User: The target is UPF0145 protein Ta0182.

Target sequence: MSDVIMVNTEYIPGKRIVKVFGTIWGITVRSRGLGGNLVAGLRSLAGGEIKEYTKMLSDARNTAMERLQSAAEQIGANAVINVRFDSSDIGQVMTEIVAYGTAVLVEDVTDNIQRVGLS

Starting minibinder: HLTLKEQYAIILDLSDKVDPKTLKKLQEKFEKKMEASMDEAIAEIMAEVLAEAGGKFSEETFLKAKKKVQAKFKELLKKYLAELIADMEVAAQ

Backbone model:
Amino acid sequence: MSDVIMVNTEYIPGKRIVKVFGTIWGITVRSRGLGGNLVAGLRSLAGGEIKEYTKMLSDARNTAMERLQSAAEQIGANAVINVRFDSSDIGQVMTEIVAYGTAVLVEDVTDNIQRVGLS
Amino acid sequence: HLTLKEQYAIILDLSDKVDPKTLKKLQEKFEKKMEASMDEAIAEIMAEVLAEAGGKFSEETFLKAKKKVQAKFKELLKKYLAELIADMEVAAQ
């Protein structure tokens, strides 16, 4: 089971970069509020109901992160650095969430071995 | 030539005149076309912008690609909403 390290910085303390794969991204698109039902979303917007929108945006961000992580795993990376998020409303009825970063391969610089030895 | 706001108003008006089962199918058709076209547009634009940059990716390159993708999505939205309206008009007869 691989854990891909995801950071918004250009380096990871205790690790060195041994390979750069390039830029990868994860994208998700959600319709406003109702699982892709455009008409219901339009009626909700016209009625001024935005309460559930924040939860949908949070879920969409998590999905974009999962897709970014999967993209990194597919090409053999074990970390993504310089992770950024971007969101855009498309015509007030759809929201695009993009997570992107630089896929890299990192190794320990042996600092962790010393810490484990003290416990 | 309709604005997005005008298209939305027409869709809302027509939605009461189309049988719910048909309306669901038409909305699903719209969503599938949008999804496929958006994925294709992202791939094309990212490849184009990266090639122009000689394979070097930078924040400037990403922002350029993002701007182009946003413009393309708006264009595609208008196109497929027009198709949805036409389908709903037929179904409302």

Expert: Every structure here is predicted and every outcome rests on a computed interface score, with no experiment to confirm either.

User: What does the binder substitution Leu12→Glu do?

Expert: Leu12→Glu is inferior by the score, so the start remains the parent, the design each trial builds on. It puts a charge in place of a hydrophobic side chain in helix 1. Neither version is placed reliably on the target, so contacts cannot explain the result.

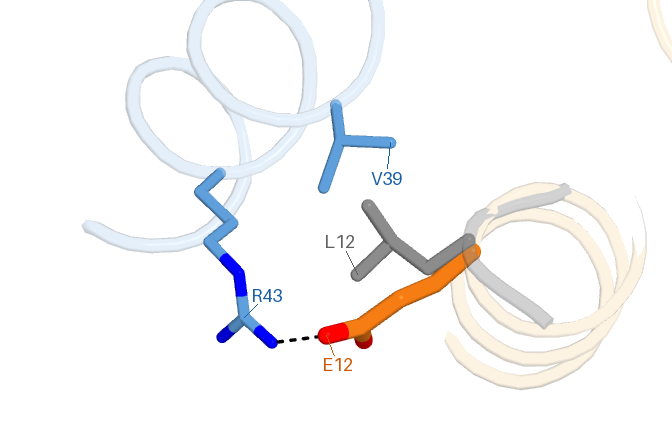
Leu12→Glu near target Val39 and Arg43, with the old side chain gray, the new one orange and target residues blue. Only one of the repeated predictions is pictured each time, with dashes for its possible hydrogen bonds; the discussion ignores those that don't recur across predictions.

User: What about Lys66→Arg?

Expert: Lys66→Arg is expected to give a much stronger binder and becomes the parent. Where the start had no dependable pose, Arg66 in helix 3 now lies against target Asp86 and Val98 and forms salt bridges with Asp86 and Glu96. Its broad guanidinium group probably spans the two carboxylates better than lysine's amine can.

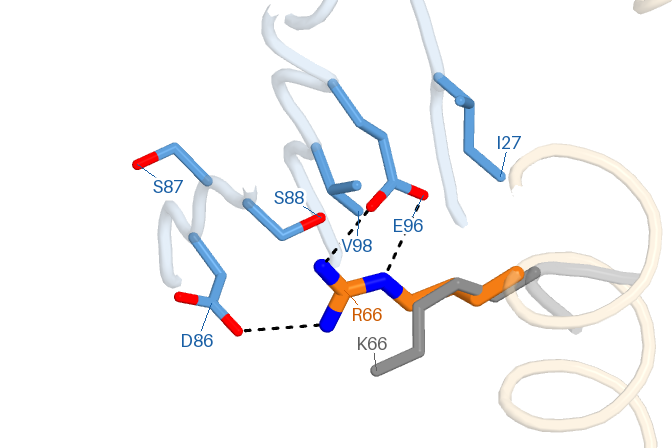
Lys66→Arg with target Asp86, Glu96 and Val98.

User: And Lys74→Trp, in the same helix?

Expert: Lys74→Trp is far inferior by the score. Lysine only grazes target Ile90, while tryptophan rests on Ile90 and Gly91. However, binder Leu50 loses target Trp25, and binder Phe57 loses Gly22 and Thr23, suggesting that the bulk shifts the whole binder.

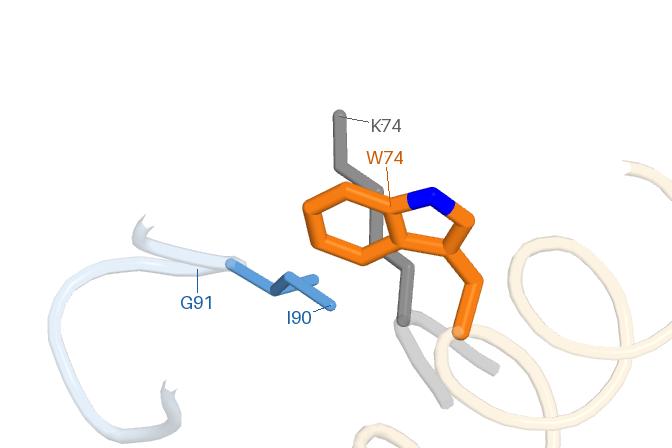
Lys74→Trp with target Ile90 and Gly91.

User: How does Glu28→Lys/Ser58→Thr fare?

Expert: This variant is expected to be a weaker binder. Position 28 in helix 2 has no stable target contact either way, and loop position 58 still only brushes target Thr23 and Trp25. Binder Leu50 loses Trp25, but neither substitution can be singled out.

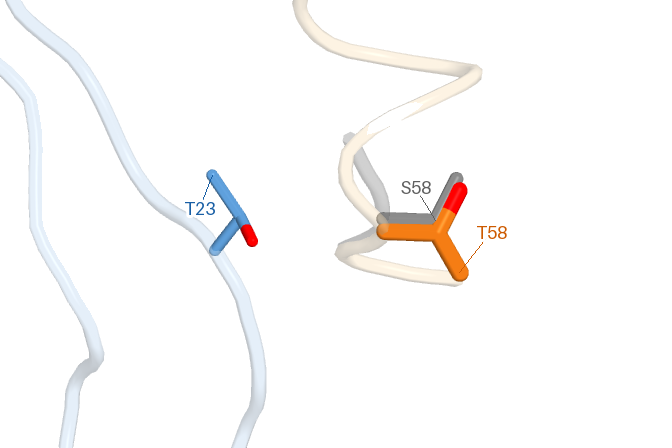
Ser58→Thr with target Thr23.

User: What happens with Ile11→Met?

Expert: Ile11→Met is expected to make a much weaker binder. This helix 1 position switches from target Leu42 to Leu38, while binder Leu12 and Leu23 lose target Leu42 and Val39, respectively. The longer, unbranched side chain may rearrange the packing on this hydrophobic helix.

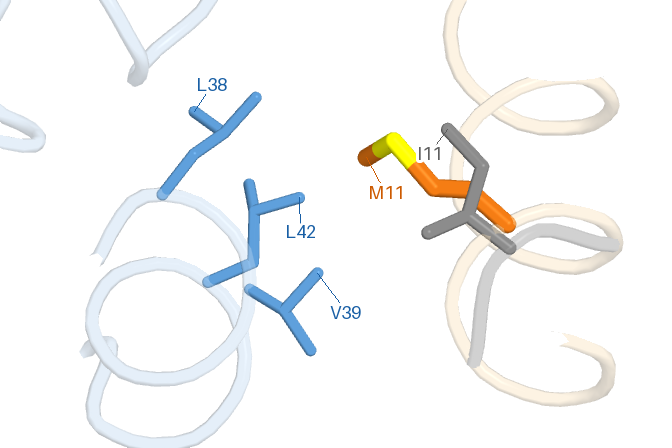
Ile11→Met with target Leu38, Val39 and Leu42.

User: And Glu28→Arg/Arg66→Trp?

Expert: The pair is far inferior by the score. Position 28 still has no lasting partner. Trp66 lies on target Ile27, Glu96 and Val98 but cannot form arginine's salt bridges. That loss is the likely cost, although the trial does not isolate it.

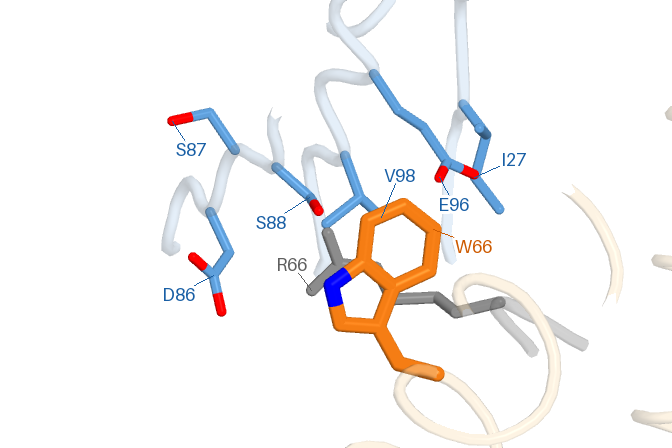
Arg66→Trp with target Ile27, Asp86, Glu96 and Val98.

User: What does Phe73→Trp do?

Expert: With Phe73→Trp, a much weaker binder is expected. In helix 3, phenylalanine touches target Val29, Ile90 and Met94, whereas tryptophan keeps only Met94. Binder Phe57 also loses its backbone hydrogen bond to target Thr23. The larger ring probably fits this patch poorly.

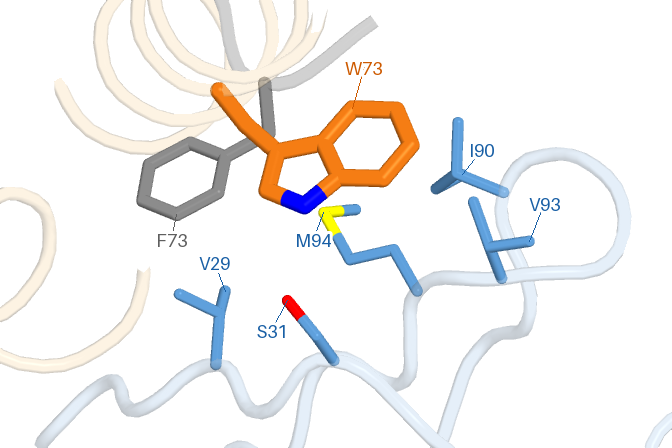
Phe73→Trp with target Val29, Ile90 and Met94.

User: How about Gln27→Phe/Arg66→Gln?

Expert: By the score it is far inferior, and its pose becomes uncertain. In the parent, Gln27 in helix 2 hydrogen-bonds to the backbone of target Leu38 and Val39. A phenyl ring cannot do that, and Gln66 lacks the charge for salt bridges. Either loss could matter.

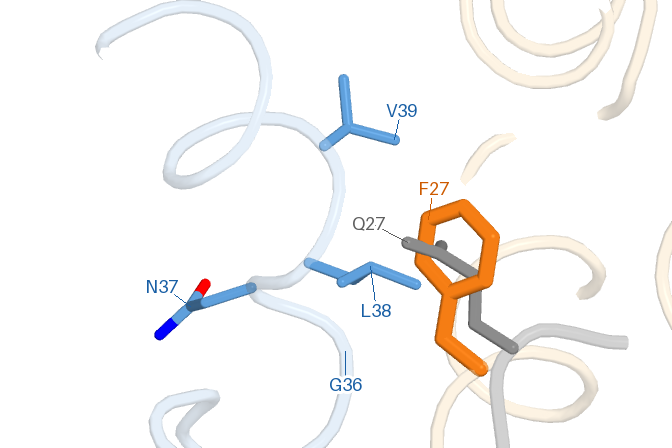
Gln27→Phe with target Asn37, Leu38 and Val39.

User: And Arg66→Asn/Leu77→Trp?

Expert: This pair is expected to be a much weaker binder. Short, neutral Asn66 hardly reaches target Glu96, and the salt bridges disappear. In helix 3, Trp77 keeps leucine's contact with target Val93 but trades Met94 for Ser31, Leu34 and Leu38. Both lost charge and added bulk may contribute.

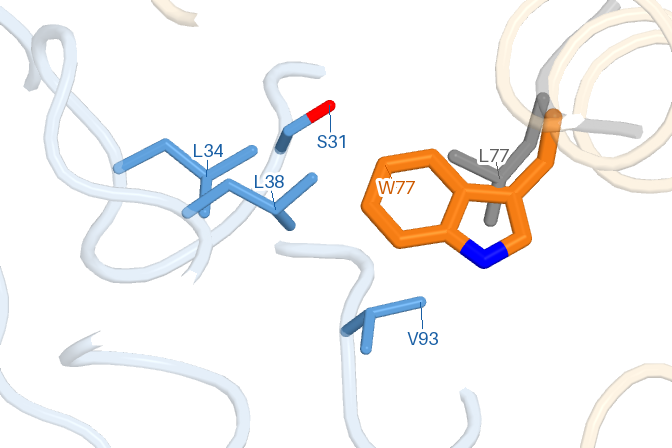
Leu77→Trp with target Ser31, Leu34, Leu38 and Val93.

User: What about Phe57→Asn, in the loop?

Expert: Phe57→Asn is inferior by the score. Asparagine retains target Gly22 and the backbone hydrogen bond with Thr23, but loses Ile24 and Ile75. Binder Asp39 also loses its salt bridge to target Arg30. A small polar group probably covers this nonpolar spot less well than a ring.

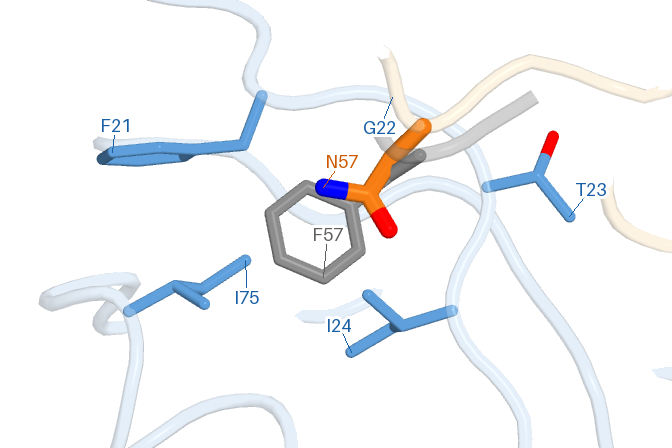
Phe57→Asn with target Gly22, Thr23, Ile24 and Ile75.

User: How does Lys24→Arg fare?

Expert: Lys24→Arg is expected to yield a much weaker binder. The helix 2 lysine has no regular partner, while arginine hydrogen-bonds to the backbone of target Gly35. Meanwhile binder Leu50, Gln70 and Leu77 lose contacts with target Trp25, Ser88 and Met94, respectively, so the new bond may come with a poorer overall fit.

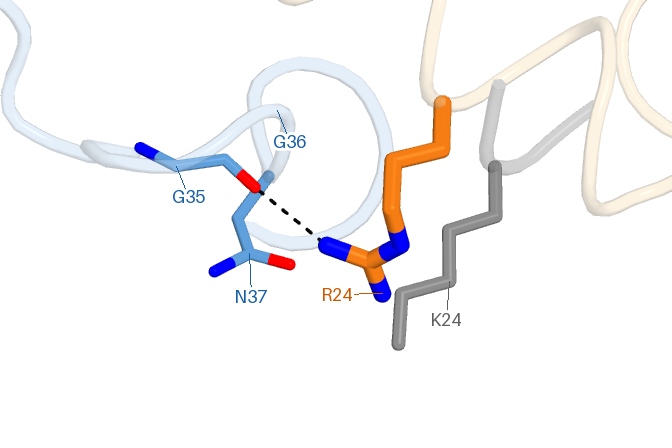
Lys24→Arg with target Gly35, Gly36 and Asn37.

User: And Phe57→His/Phe73→Ala?

Expert: The pair is superior by the score, and both substitutions join Arg66 in the parent. His57 loses target Ile75 but keeps Gly22, Ile24 and the backbone bond with Thr23. Ala73 retains only target Ile90. Binder Glu35 gains target Arg30, and binder Ile42 gains Ile27. Less bulk may let the helices settle, but the credit cannot be divided.

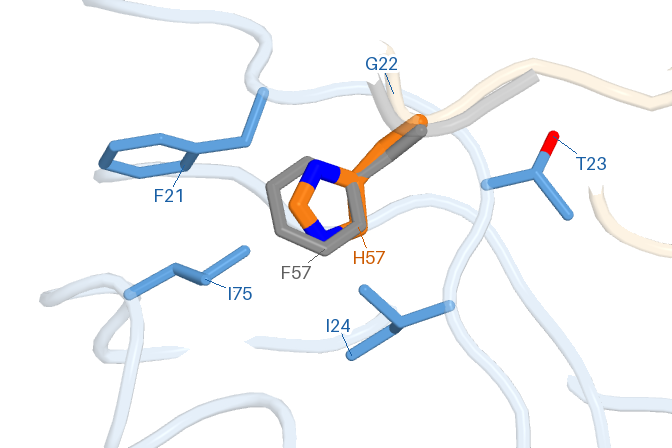
Phe57→His with target Gly22, Thr23, Ile24 and Ile75.

User: What does Ile11→Arg do?

Expert: Ile11→Arg is about level by the score and is not kept. In this parent, isoleucine only skims target Val39 and Leu42, and arginine skims Val39 and Val93. Binder Tyr8 trades target Leu42, Gly91 and Val93 for Val39. Position 11 is less engaged than when methionine was tried, which may explain the tolerance.

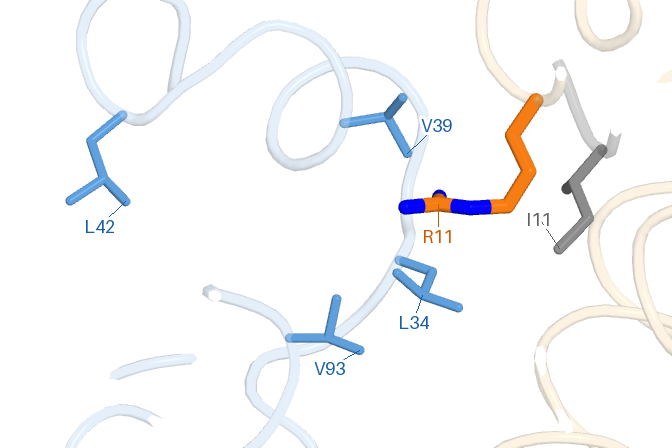
Ile11→Arg with target Val39, Leu42 and Val93.

User: How about Glu31→Ser/Gln70→Lys?

Expert: Predicted binding is essentially unchanged, so the parent stays. Ser31 in helix 2 gives up a hydrogen bond to the backbone of target Gly36. Lys70 in helix 3 lies against target Ile90 and Glu96 without glutamine's bonds to Ser88 and Glu96. New hydrogen bonds from binder Glu35 to target Ser31 may compensate.

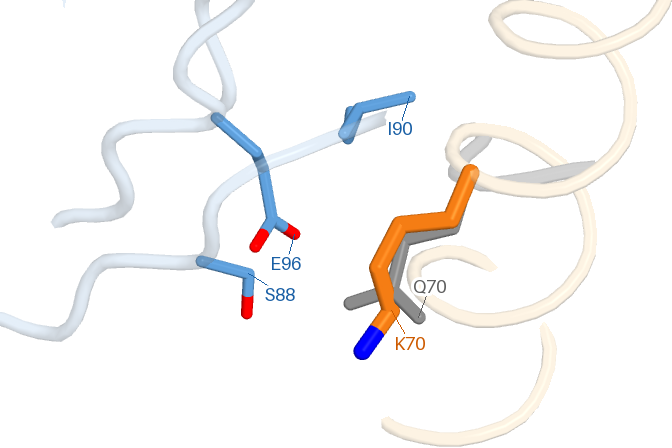
Gln70→Lys with target Ser88, Ile90 and Glu96.

User: And Gln27→Glu?

Expert: Gln27→Glu scores about the same and is not carried forward. Glutamate still sits against target Gly36, Leu38 and Val39, but of glutamine's hydrogen bonds to their backbone it keeps only that to Val39. The similar shape and remaining bond seem sufficient.

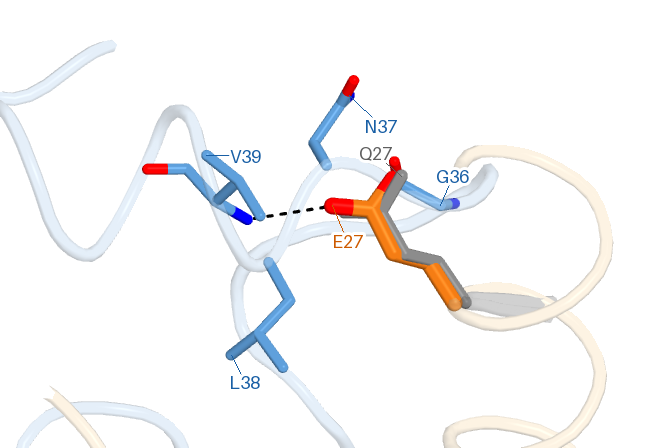
Gln27→Glu with target Gly36, Leu38 and Val39.

User: What happens with Ile42→Leu/His57→Ser?

Expert: This variant is expected to be a weaker binder. Leu42 in helix 2 keeps target Ile27 but loses Thr28. Ser57 hydrogen-bonds to the backbone of target Thr23 but no longer covers Gly22 or Ile24. That echoes Asn57, though either substitution could be responsible.

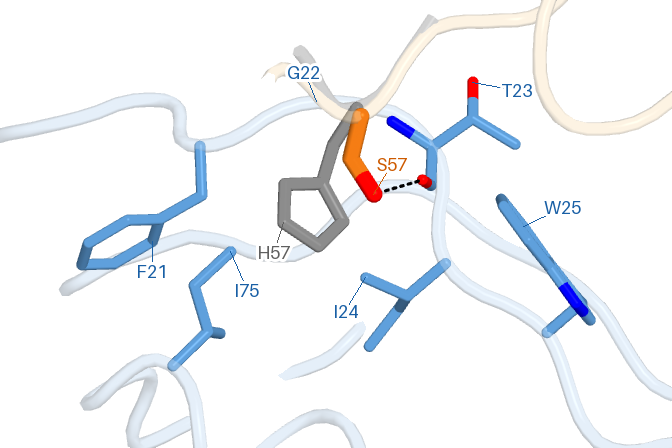
His57→Ser with target Gly22, Thr23 and Ile24.

User: What about Phe30→Tyr?

Expert: Phe30→Tyr is comparable by the score, leaving the parent in place. This helix 2 ring loses its contact with target Leu38, perhaps offset by binder Glu31 bonding to that residue's backbone.

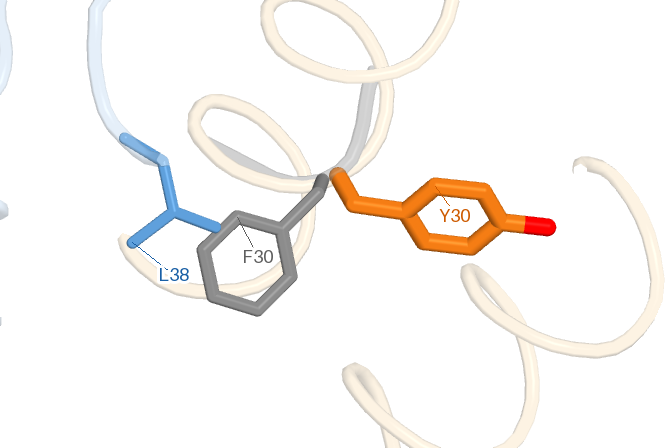
Phe30→Tyr with target Leu38.

User: And His57→Tyr?

Expert: His57→Tyr is expected to bind about equally well, so histidine stays. Tyrosine keeps target Gly22 and Ile24 and adds Trp25 and Ile75, but lacks the backbone bond with Thr23. Different rings apparently serve here, and all those tried reach Ile24.

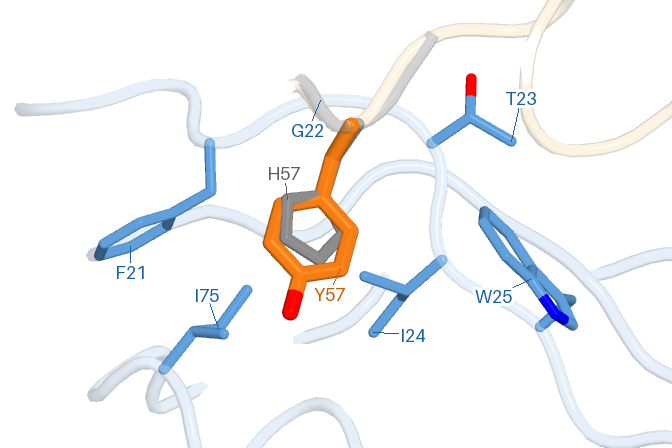
His57→Tyr with target Gly22, Ile24, Trp25 and Ile75.

User: How does Met46→Asn fare?

Expert: Met46→Asn is expected to be a stronger binder and becomes the parent. Methionine in helix 2 makes only glancing contact with target Trp25 and Ala71. Asparagine rests against Trp25 and hydrogen-bonds to it, plausibly through the indole NH, which may explain the gain. Binder Glu35 also gains a bond to the backbone of target Ser31.

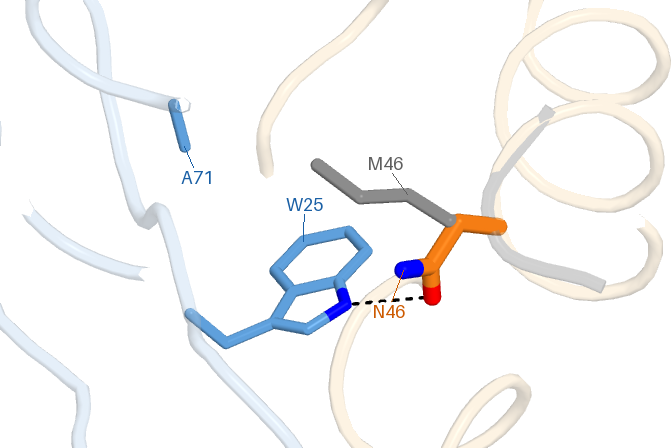
Met46→Asn with target Trp25 and Ala71.

User: Which design ranks highest overall?

Expert: The one carrying Met46→Asn/Phe57→His/Lys66→Arg/Phe73→Ala. It is far superior to the start by the score, and its interface is predicted with confidence.

Its sequence: HLTLKEQYAIILDLSDKVDPKTLKKLQEKFEKKMEASMDEAIAEINAEVLAEAGGKHSEETFLKARKKVQAKAKELLKKYLAELIADMEVAAQ

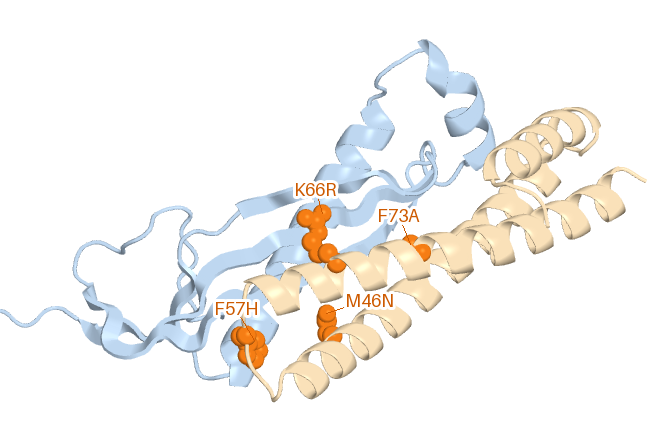
The final complex, with the target pale blue, the binder pale orange and side chains that differ from the start as orange spheres.

User: What does this target want from a binder?

Expert: The predictions most clearly favor arginine at binder position 66, pairing with target Asp86 and Glu96. They also favor asparagine at 46 to hydrogen-bond with target Trp25, and a ring at 57 over target Gly22 and Ile24. Alanine suits 73 beside target Ile90, though it appears only together with His57.

Around these, binder Tyr8, Leu12, Leu23 and Phe30 cover the target's hydrophobic Leu38, Val39 and Leu42, while glutamine or glutamate at 27 bonds to the backbone there. Binder Ile42, Leu50, Phe62 and Leu77 supply nonpolar packing on the target's strands. Binder Asp16 pairs with target Arg43, and binder Asp39 with Arg30 and Arg67, although no trial varies either aspartate.

The predictions disfavor tryptophan at 73 or 74, methionine at 11, arginine at 24 and small polar residues at 57, as well as every combination tried that replaces Arg66. Several inferior variants gain a local contact while binder Leu50 leaves target Trp25, so the predictions favor additions that preserve the packing across the rest of the interface.